# Shaping a nanobody against a MazG-like protein

The surface this nanobody covers on the MazG-like family protein from Carboxydocella is almost entirely helical, with glutamates set among aromatic and aliphatic side chains. The structures and outcomes here are all computed, with no experimental confirmation.

Target sequence: MNKEDLLNETMASLAEYLPKLIAGCQKIAEQFHTADEASAMQLLPAAIEGLEWVITAVSELQKFGLLTEIDPSKLTMHFSELESALANRDYILLGDLLEYEIVPVLEEWLDN

Starting nanobody: QVQLQESGGGLVQPGGSLRLSCAASGRTISNSAMSWFRQAPGKEREFVAVATSITGSTFYADSVQGRFTVSRDDAKNTVYLQMNSLKPEDTAVYYCAIPNPEGPDFADYYWGQGTQVTVSA

Co-folded model of the target and the binder:
Amino acid sequence: MNKEDLLNETMASLAEYLPKLIAGCQKIAEQFHTADEASAMQLLPAAIEGLEWVITAVSELQKFGLLTEIDPSKLTMHFSELESALANRDYILLGDLLEYEIVPVLEEWLDN
Amino acid sequence: QVQLQESGGGLVQPGGSLRLSCAASGRTISNSAMSWFRQAPGKEREFVAVATSITGSTFYADSVQGRFTVSRDDAKNTVYLQMNSLKPEDTAVYYCAIPNPEGPDFADYYWGQGTQVTVSA
Repeated sequence: MNKEDLLNETMASLAEYLPKLIAGCQKIAEQFHTADEASAMQLLPAAIEGLEWVITAVSELQKFGLLTEIDPSKLTMHFSELESALANRDYILLGDLLEYEIVPVLEEWLDN
Repeated sequence: QVQLQESGGGLVQPGGSLRLSCAASGRTISNSAMSWFRQAPGKEREFVAVATSITGSTFYADSVQGRFTVSRDDAKNTVYLQMNSLKPEDTAVYYCAIPNPEGPDFADYYWGQGTQVTVSA
């Protein structure tokens, strides 16, 4: 697969995945906020892995001059707080981080 | 395409330790978070730990927090799970996984074959 094909496939995968990840994060946040912690915890690892995948995809595309208006650090800056909130079993904070810090960043990325 | 191979499982006494390895091959592995799940007989597969690549963060299920440590060796494209203070309830088949963003929903994975961990007196 040549470089141009790889870039096009990555852009397409990112565009297809972002709406799914946003909806997943919103669902998890609602589950935490309504005390359905068991359901939220079943899905949270996928959201964490998905977040890292989109950060990786954006970073790779930026190496080739694409998506230069996006700042991946707006998303990566929240990972330590997610980690701490989970370790402390602070499920309300987890939901707040997803809904009010992470989803808005992902929505901004989707619009670009 | 993507291939994941777990190793390091076995029989261990309560309080003992094991170190699992998952070797990965395929282009998506080098840029992905890598995770461990486990499945005990008659139970659903459950999350254990994840090691992120770019941020370096690690996340653990409540049941293993403080006892298990996930780490990566990116040069070998391998993730490890150090399991200390093992309990009979840790008995399960352990799987490594990476996200599959091209799957039908947001929570889809590529899975390894699994390695059996048995903790018994």

Numbering is sequential along each chain and follows no antibody scheme. Initially, the binder's CDR1 and CDR2 gather around target Glu49 and Glu52, CDR2 extends to target Phe79 and Glu83, and CDR3 lies against target Tyr17 and Ala46. Every substitution is made in the binder, on the baseline, meaning the best design so far.

## CDR2 and its neighbours

Round 1 assesses p.Ser57Glu + p.Ile98Phe, and the variant is predicted to bind less strongly than the baseline. Ser57 rests against target Phe79, whereas Glu57 brings a negative charge near target Glu83. Binder Thr52 and Thr55 also lose Phe79. Repulsion is a plausible cause, although Phe98, which finds no stable partner, could contribute.

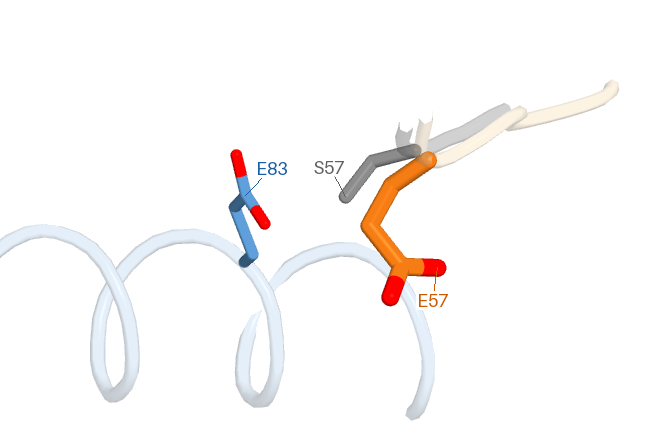
Here is p.Ser57Glu near target Glu83, with the old binder overlaid on the new pose, the old side chain gray, the new one orange and target residues blue. In every panel, a dashed line is a polar contact in that particular model; some don't hold up in repeat predictions, and the text doesn't count them.

Round 2 tries p.Ser57Arg, and predicted binding is greatly improved, making this the baseline. Arginine keeps the contact with target Phe79 while the binder repositions: its Phe37 reaches target Gln42, and its Thr52 hydrogen-bonds to target Glu52. A positive charge should suit this acidic neighbourhood, but no salt bridge from Arg57 appears, so the gain may owe much to the new pose.

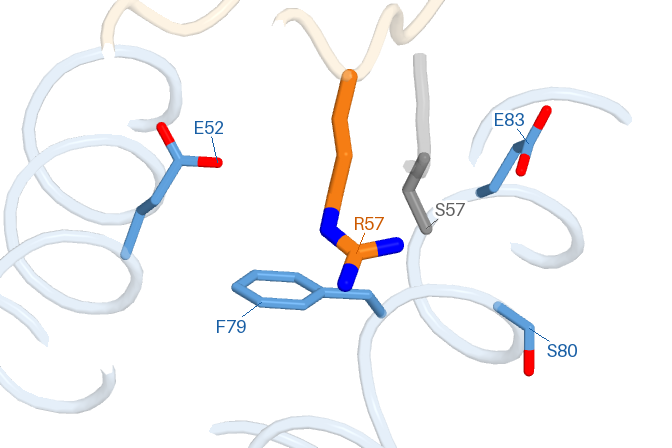
The p.Ser57Arg site is shown with target Glu52, Phe79, Ser80 and Glu83.

So here's the deal with p.Met34Ile in round 3: it is expected to bind worse. Neither side chain holds a contact with the target, yet binder Pro101 loses target Ala46 and binder Trp111 loses target Gln42. The branched isoleucine may disturb the nanobody's internal packing.

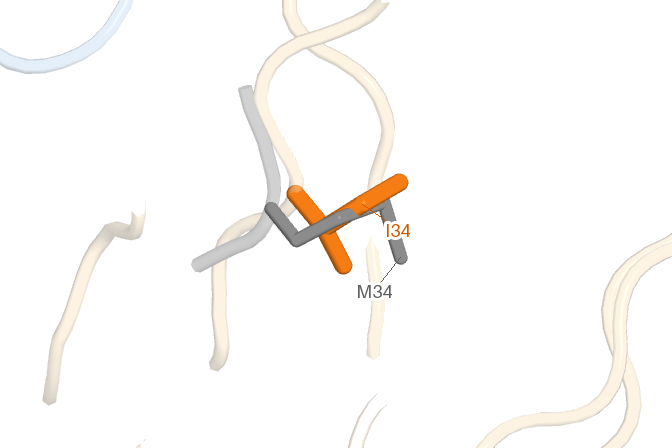
This view of p.Met34Ile has no target residue close enough to draw.

In round 4, introducing p.Ile54Val + p.Glu102Asp sharply lowers predicted binding. Valine retains isoleucine's contacts with target Glu52 and Thr56 and adds Ile55. Asp102 trades contact with target Tyr17 for a hydrogen bond to target Ser13. Nearby, binder Pro99 and Pro101 lose contacts, but these small changes don't clearly explain so large a drop.

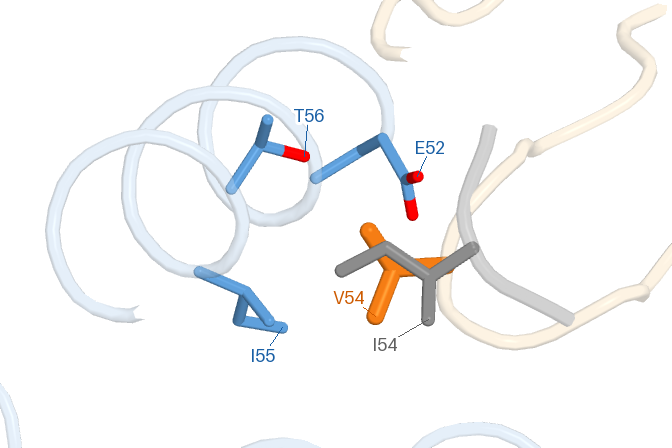
Target Glu52, Ile55 and Thr56 surround p.Ile54Val, with the old binder overlaid on the new pose.

## CDR3 and the surface around target Tyr17

For p.Pro99Leu + p.Glu102Asp + p.Tyr109Phe in round 5, predicted binding is higher, and all three carry forward. Pro99 lies against target Pro45 and Ala46. Leucine instead meets target Tyr17 and Glu49 and, having the backbone NH that proline lacks, can hydrogen-bond to Glu49. Phe109 gives up tyrosine's hydrogen bonds to the target backbone at Gln42 and Ala46, but covers Ala46 and Glu49. Asp102 again finds target Ser13. The pose also moves, and no single substitution can claim the credit.

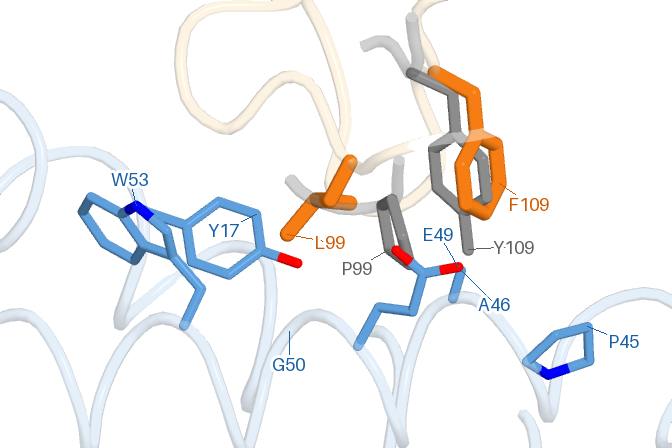
With the old binder overlaid on the new pose, p.Pro99Leu + p.Tyr109Phe appear beside target Tyr17, Pro45, Ala46, Glu49, Gly50 and Trp53.

Modelling p.Leu99Tyr + p.Pro104Gln in round 6 suggests much poorer binding. Tyr99 keeps leucine's contacts and adds a hydrogen bond to target Tyr17, while position 104 only grazes target Lys20 either way. However, binder Pro101 loses Tyr17 and binder Asp102 loses target Ser13. A bulky ring or the loss of a rigid proline could be unsettling the loop.

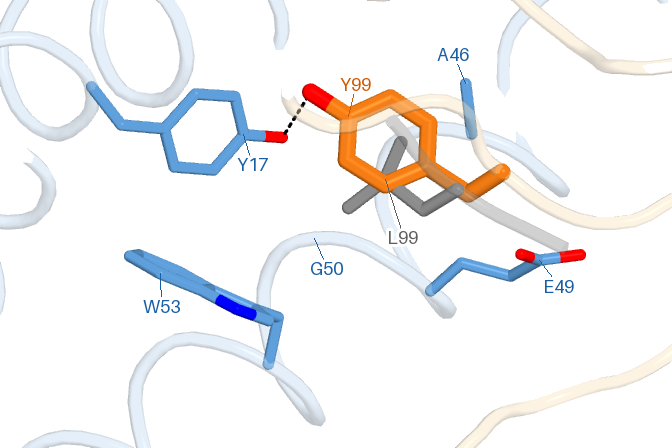
The p.Leu99Tyr site is drawn with target Tyr17, Ala46, Glu49, Gly50 and Trp53.

Round 7 assesses p.Ser32Arg + p.Ala97Asp + p.Leu99Arg, which is predicted to bind more weakly than the baseline. Arg32 reaches target Trp53, which serine does not. Arg99 hydrogen-bonds to target Tyr17, and binder Pro101 again loses that ring. Asp97 replaces a marginal alanine contact with a like charge beside target Glu49, a likely cost, though not one tested alone.

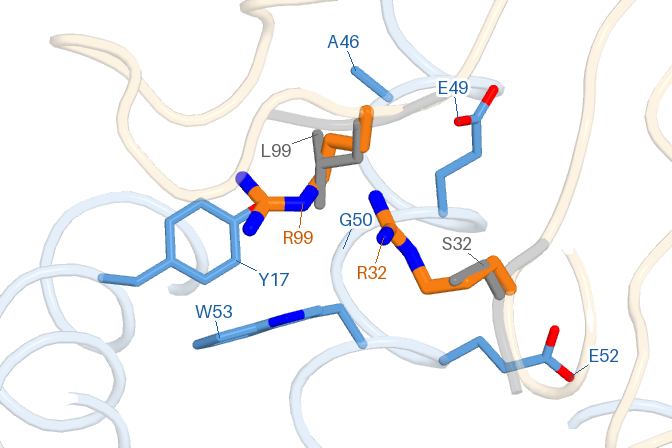
Here p.Ser32Arg + p.Leu99Arg are shown with target Tyr17, Ala46, Glu49, Gly50, Glu52 and Trp53.

Round 8 brings p.Ile54Gly + p.Phe106Pro, and computed binding is severely reduced. Phe106 fills a largely hydrophobic pocket lined by target Tyr17, Lys20, Leu21, Gly24, Ile28, Leu43, Ala46 and Ala47, and proline retains only Leu43. Glycine loses isoleucine's hold on target Glu52 and Thr56, and the binder shifts. Two likely anchors go at once, so their separate costs are unknown.

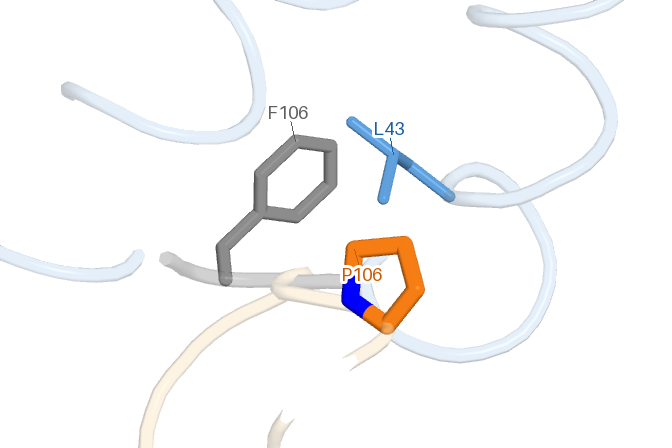
Target Leu43 is drawn beside p.Phe106Pro, with the old binder overlaid on the new pose.

## The loops around target Glu52

The story with p.Ile54Leu in round 9 is that it binds worse in the model. Leucine preserves the contacts with target Glu52 and Thr56 and adds Ile55, but binder Thr55 loses a hydrogen bond to Glu52. Isoleucine's exact shape may help position that neighbour.

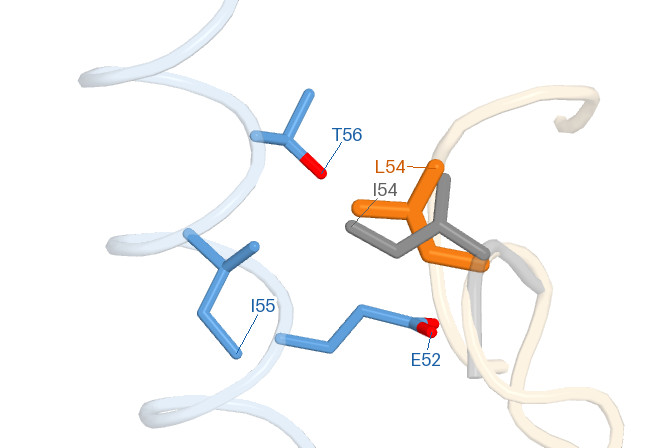
The p.Ile54Leu site is shown with target Glu52, Ile55 and Thr56.

Introducing p.Thr52Arg + p.Ile54His + p.Pro101Val in round 10 is expected to lower binding substantially. Arg52 forms salt bridges with target Glu52 and Glu83 but loses threonine's contact with target Phe79. His54 hardly reaches Glu52, while Val101 keeps proline's partners, target Tyr17 and Trp53. Binder Asn31 and Ala33 lose contacts too, so the salt bridges apparently cannot offset the poorer fit.

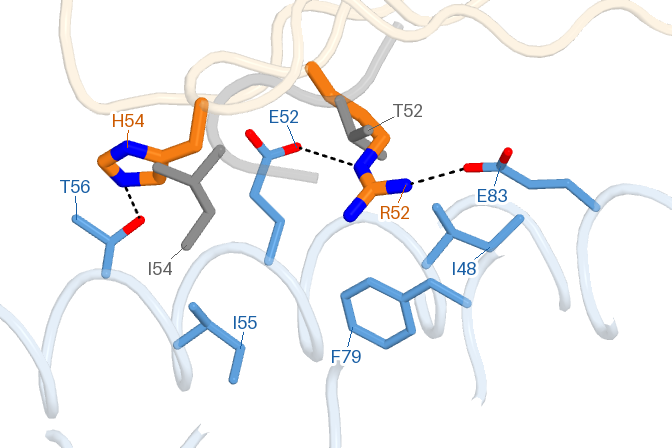
Here p.Thr52Arg + p.Ile54His sit among target Ile48, Glu52, Ile55, Thr56, Phe79 and Glu83.

For p.Arg57Ser in round 11, predicted binding is about steady, and the baseline keeps arginine. By now Arg57 touches target Phe79 and Ser80 and forms a salt bridge with target Glu83. Serine retains Phe79 and hydrogen-bonds to Glu83 instead. Arginine's earlier advantage therefore seems to depend on the rest of the design.

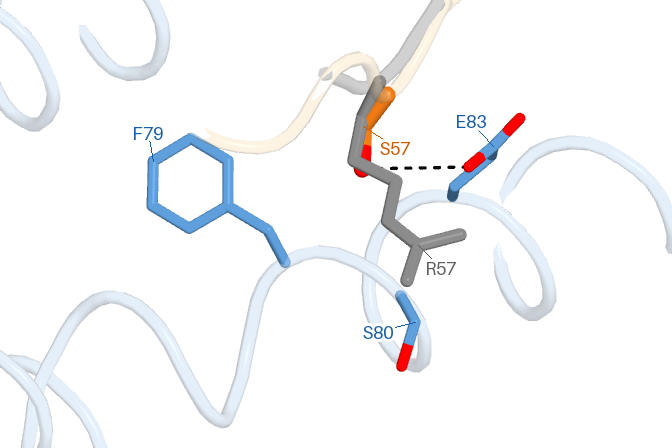
The p.Arg57Ser site is drawn with target Phe79, Ser80 and Glu83.

Modelling p.Ser53Lys in round 12 points to poorer binding. Both residues make a backbone hydrogen bond to target Glu52, and lysine gains no salt bridge. Binder Thr55 loses its own backbone bond to Glu52, suggesting that the long side chain disturbs the turn.

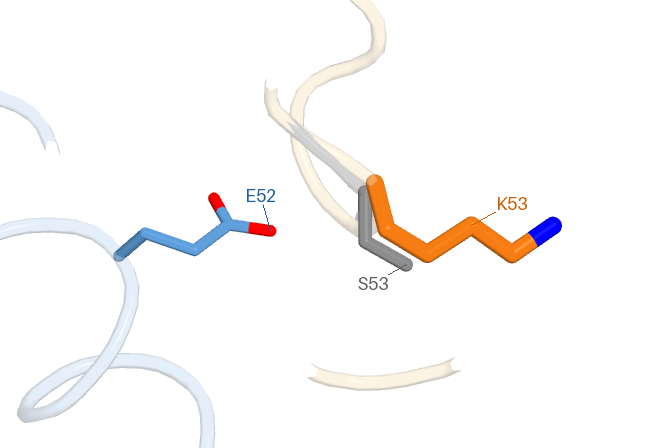
This close-up shows p.Ser53Lys beside target Glu52.

Round 13 assesses p.Thr52Lys, and the variant is predicted to bind far less strongly. Threonine nestles against target Glu52 and Phe79, whereas lysine holds no lasting contact. Binder Ala33, Phe37 and Arg45 also lose contacts. This spot probably needs a compact side chain, however attractive the nearby negative charge looks.

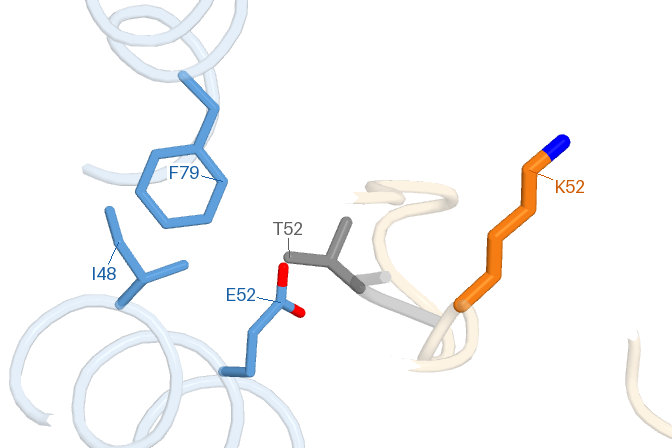
Target Ile48, Glu52 and Phe79 surround p.Thr52Lys.

## Across the central helix and its flanks

Round 14 tries p.Phe109Thr, and predicted binding is strongly reduced. The ring covers target Ala46 and Glu49, while threonine finds no consistent partner. The pose changes, and binder Asn31 and Ala33 lose target Thr56 and Glu52, respectively. The aromatic side chain appears to brace the wider interface.

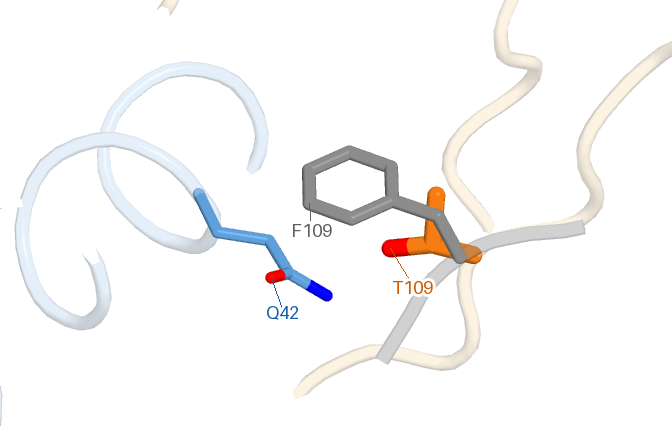
With the old binder overlaid on the new pose, p.Phe109Thr is shown with target Gln42.

As for p.Thr52Asp + p.Phe59Tyr + p.Leu99Arg in round 15, it is expected to bind far worse. No reliable pose emerges, so the new contacts cannot be read. In the baseline, binder Thr52 adjoins target Glu52, and binder Phe59 lies against target Ile48, Phe79, Leu82, Glu83 and Leu86. Adding an acid to the first site or a hydroxyl to the second could be costly, but that is conjecture.

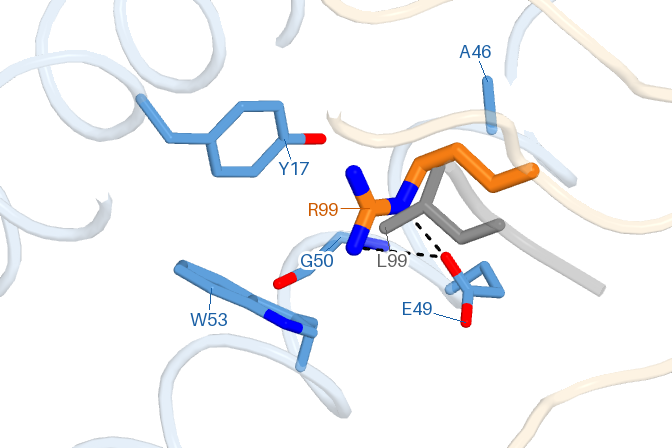
The p.Leu99Arg site is drawn with target Tyr17, Ala46, Glu49, Gly50 and Trp53.

Introducing p.Arg57Pro in round 16 lowers computed binding considerably. Proline touches only target Glu83, losing the salt bridge along with target Phe79 and Ser80. Since serine manages without that bridge, the likelier problems are the missing Phe79 contact and proline's restricted backbone.

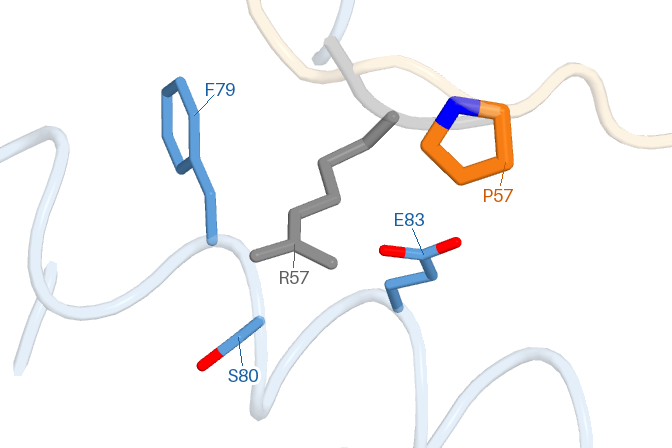
This view shows p.Arg57Pro with target Phe79, Ser80 and Glu83.

For p.Ala33Lys + p.Asp102Glu in round 17, predicted binding is much lower. Ala33 fits against target Glu49 and Glu52, and lysine gains a salt bridge to Glu52 but loses Glu49. Position 102 hydrogen-bonds to target Ser13 either way. Binder Asn31, Phe37 and Phe47 all lose contacts, as might happen if lysine wedges the surfaces apart.

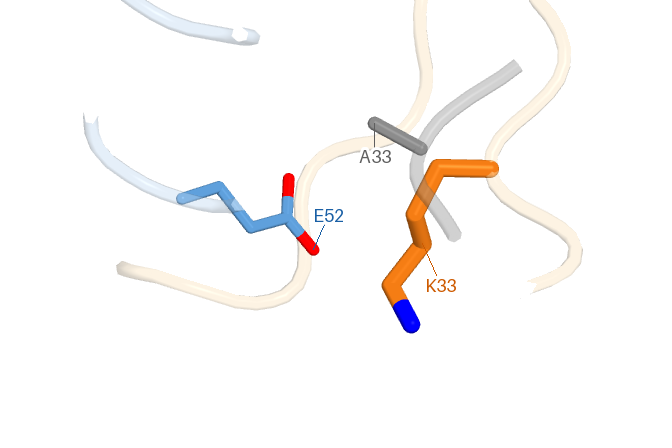
Target Glu52 is drawn beside p.Ala33Lys, with the old binder overlaid on the new pose.

Modelling p.Ser32Tyr + p.Ser53Ala in round 18 suggests better binding, and the pair joins the baseline. Ser32 only brushes target Glu52, whereas tyrosine lies against target Trp53 and Thr56. Ala53 preserves the backbone hydrogen bond to Glu52. The added aromatic contact is an appealing explanation, but neither substitution is tested alone.

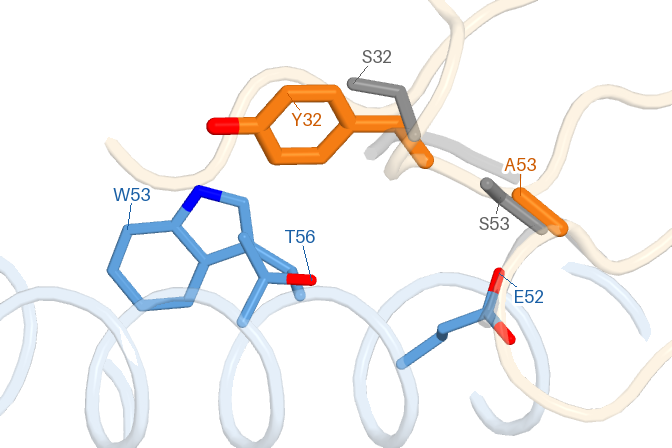
Here p.Ser32Tyr + p.Ser53Ala appear with target Glu52, Trp53 and Thr56.

Round 19 assesses p.Leu99Val, which is predicted to bind about as strongly as the baseline, so leucine stays. Valine gives up target Tyr17 and Trp53 but keeps both the side-chain contact and the backbone hydrogen bond with target Glu49. Those may be the interactions that matter most here.

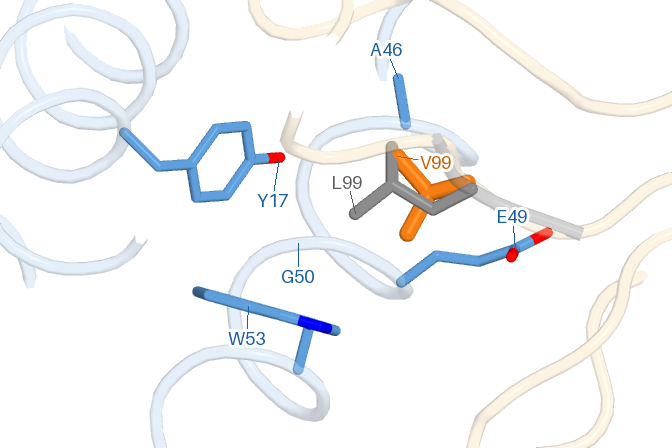
The p.Leu99Val site is shown with target Tyr17, Ala46, Glu49, Gly50 and Trp53.

## What this surface wants

The best design overall is p.Ser32Tyr + p.Ser53Ala + p.Ser57Arg + p.Pro99Leu + p.Glu102Asp + p.Tyr109Phe. It has a confidently modelled interface and is predicted to bind far better than the starting nanobody.

Final sequence: QVQLQESGGGLVQPGGSLRLSCAASGRTISNYAMSWFRQAPGKEREFVAVATAITGRTFYADSVQGRFTVSRDDAKNTVYLQMNSLKPEDTAVYYCAILNPDGPDFADFYWGQGTQVTVSA

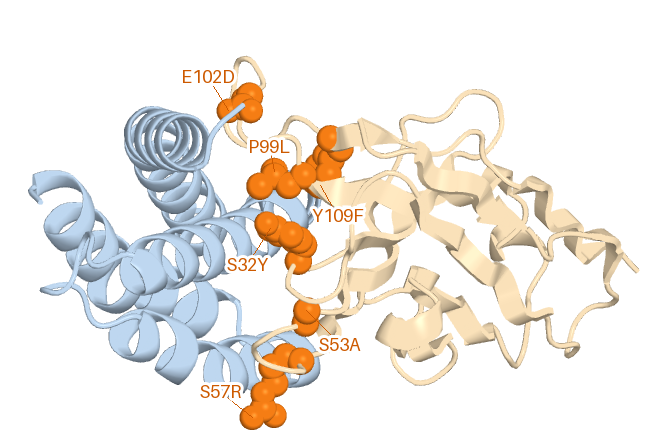
The whole final complex has the target in pale blue, the binder in pale orange and side chains that differ from the start as orange spheres.

The predictions favor aromatic coverage of the target's helices: binder Phe106 in the pocket around Leu21 and Leu43, Phe109 over Ala46 and Glu49, Phe59 against Ile48 and Leu86, and Tyr32 beside Trp53. Of these, only Phe109 is tested by a lone substitution. At binder position 99, leucine or valine serves, with a backbone free to hydrogen-bond to target Glu49.

Around target Glu52, the models prefer compact binder residues at 33, 52 and 53, isoleucine at 54, and backbone hydrogen bonds to the glutamate. Binder position 57 accepts arginine or, in a later baseline, serine, each touching target Phe79 and engaging Glu83.

The changes to avoid, going by the predictions, are acids near target Glu49 or Glu83, proline at binder position 57, and smaller replacements for binder Phe106 or Phe109. Long positive side chains at binder positions 33, 52 and 53 also appear only in variants that fare worse, even when salt bridges form. Acidic as this surface is, close fit seems to count for more than added charge.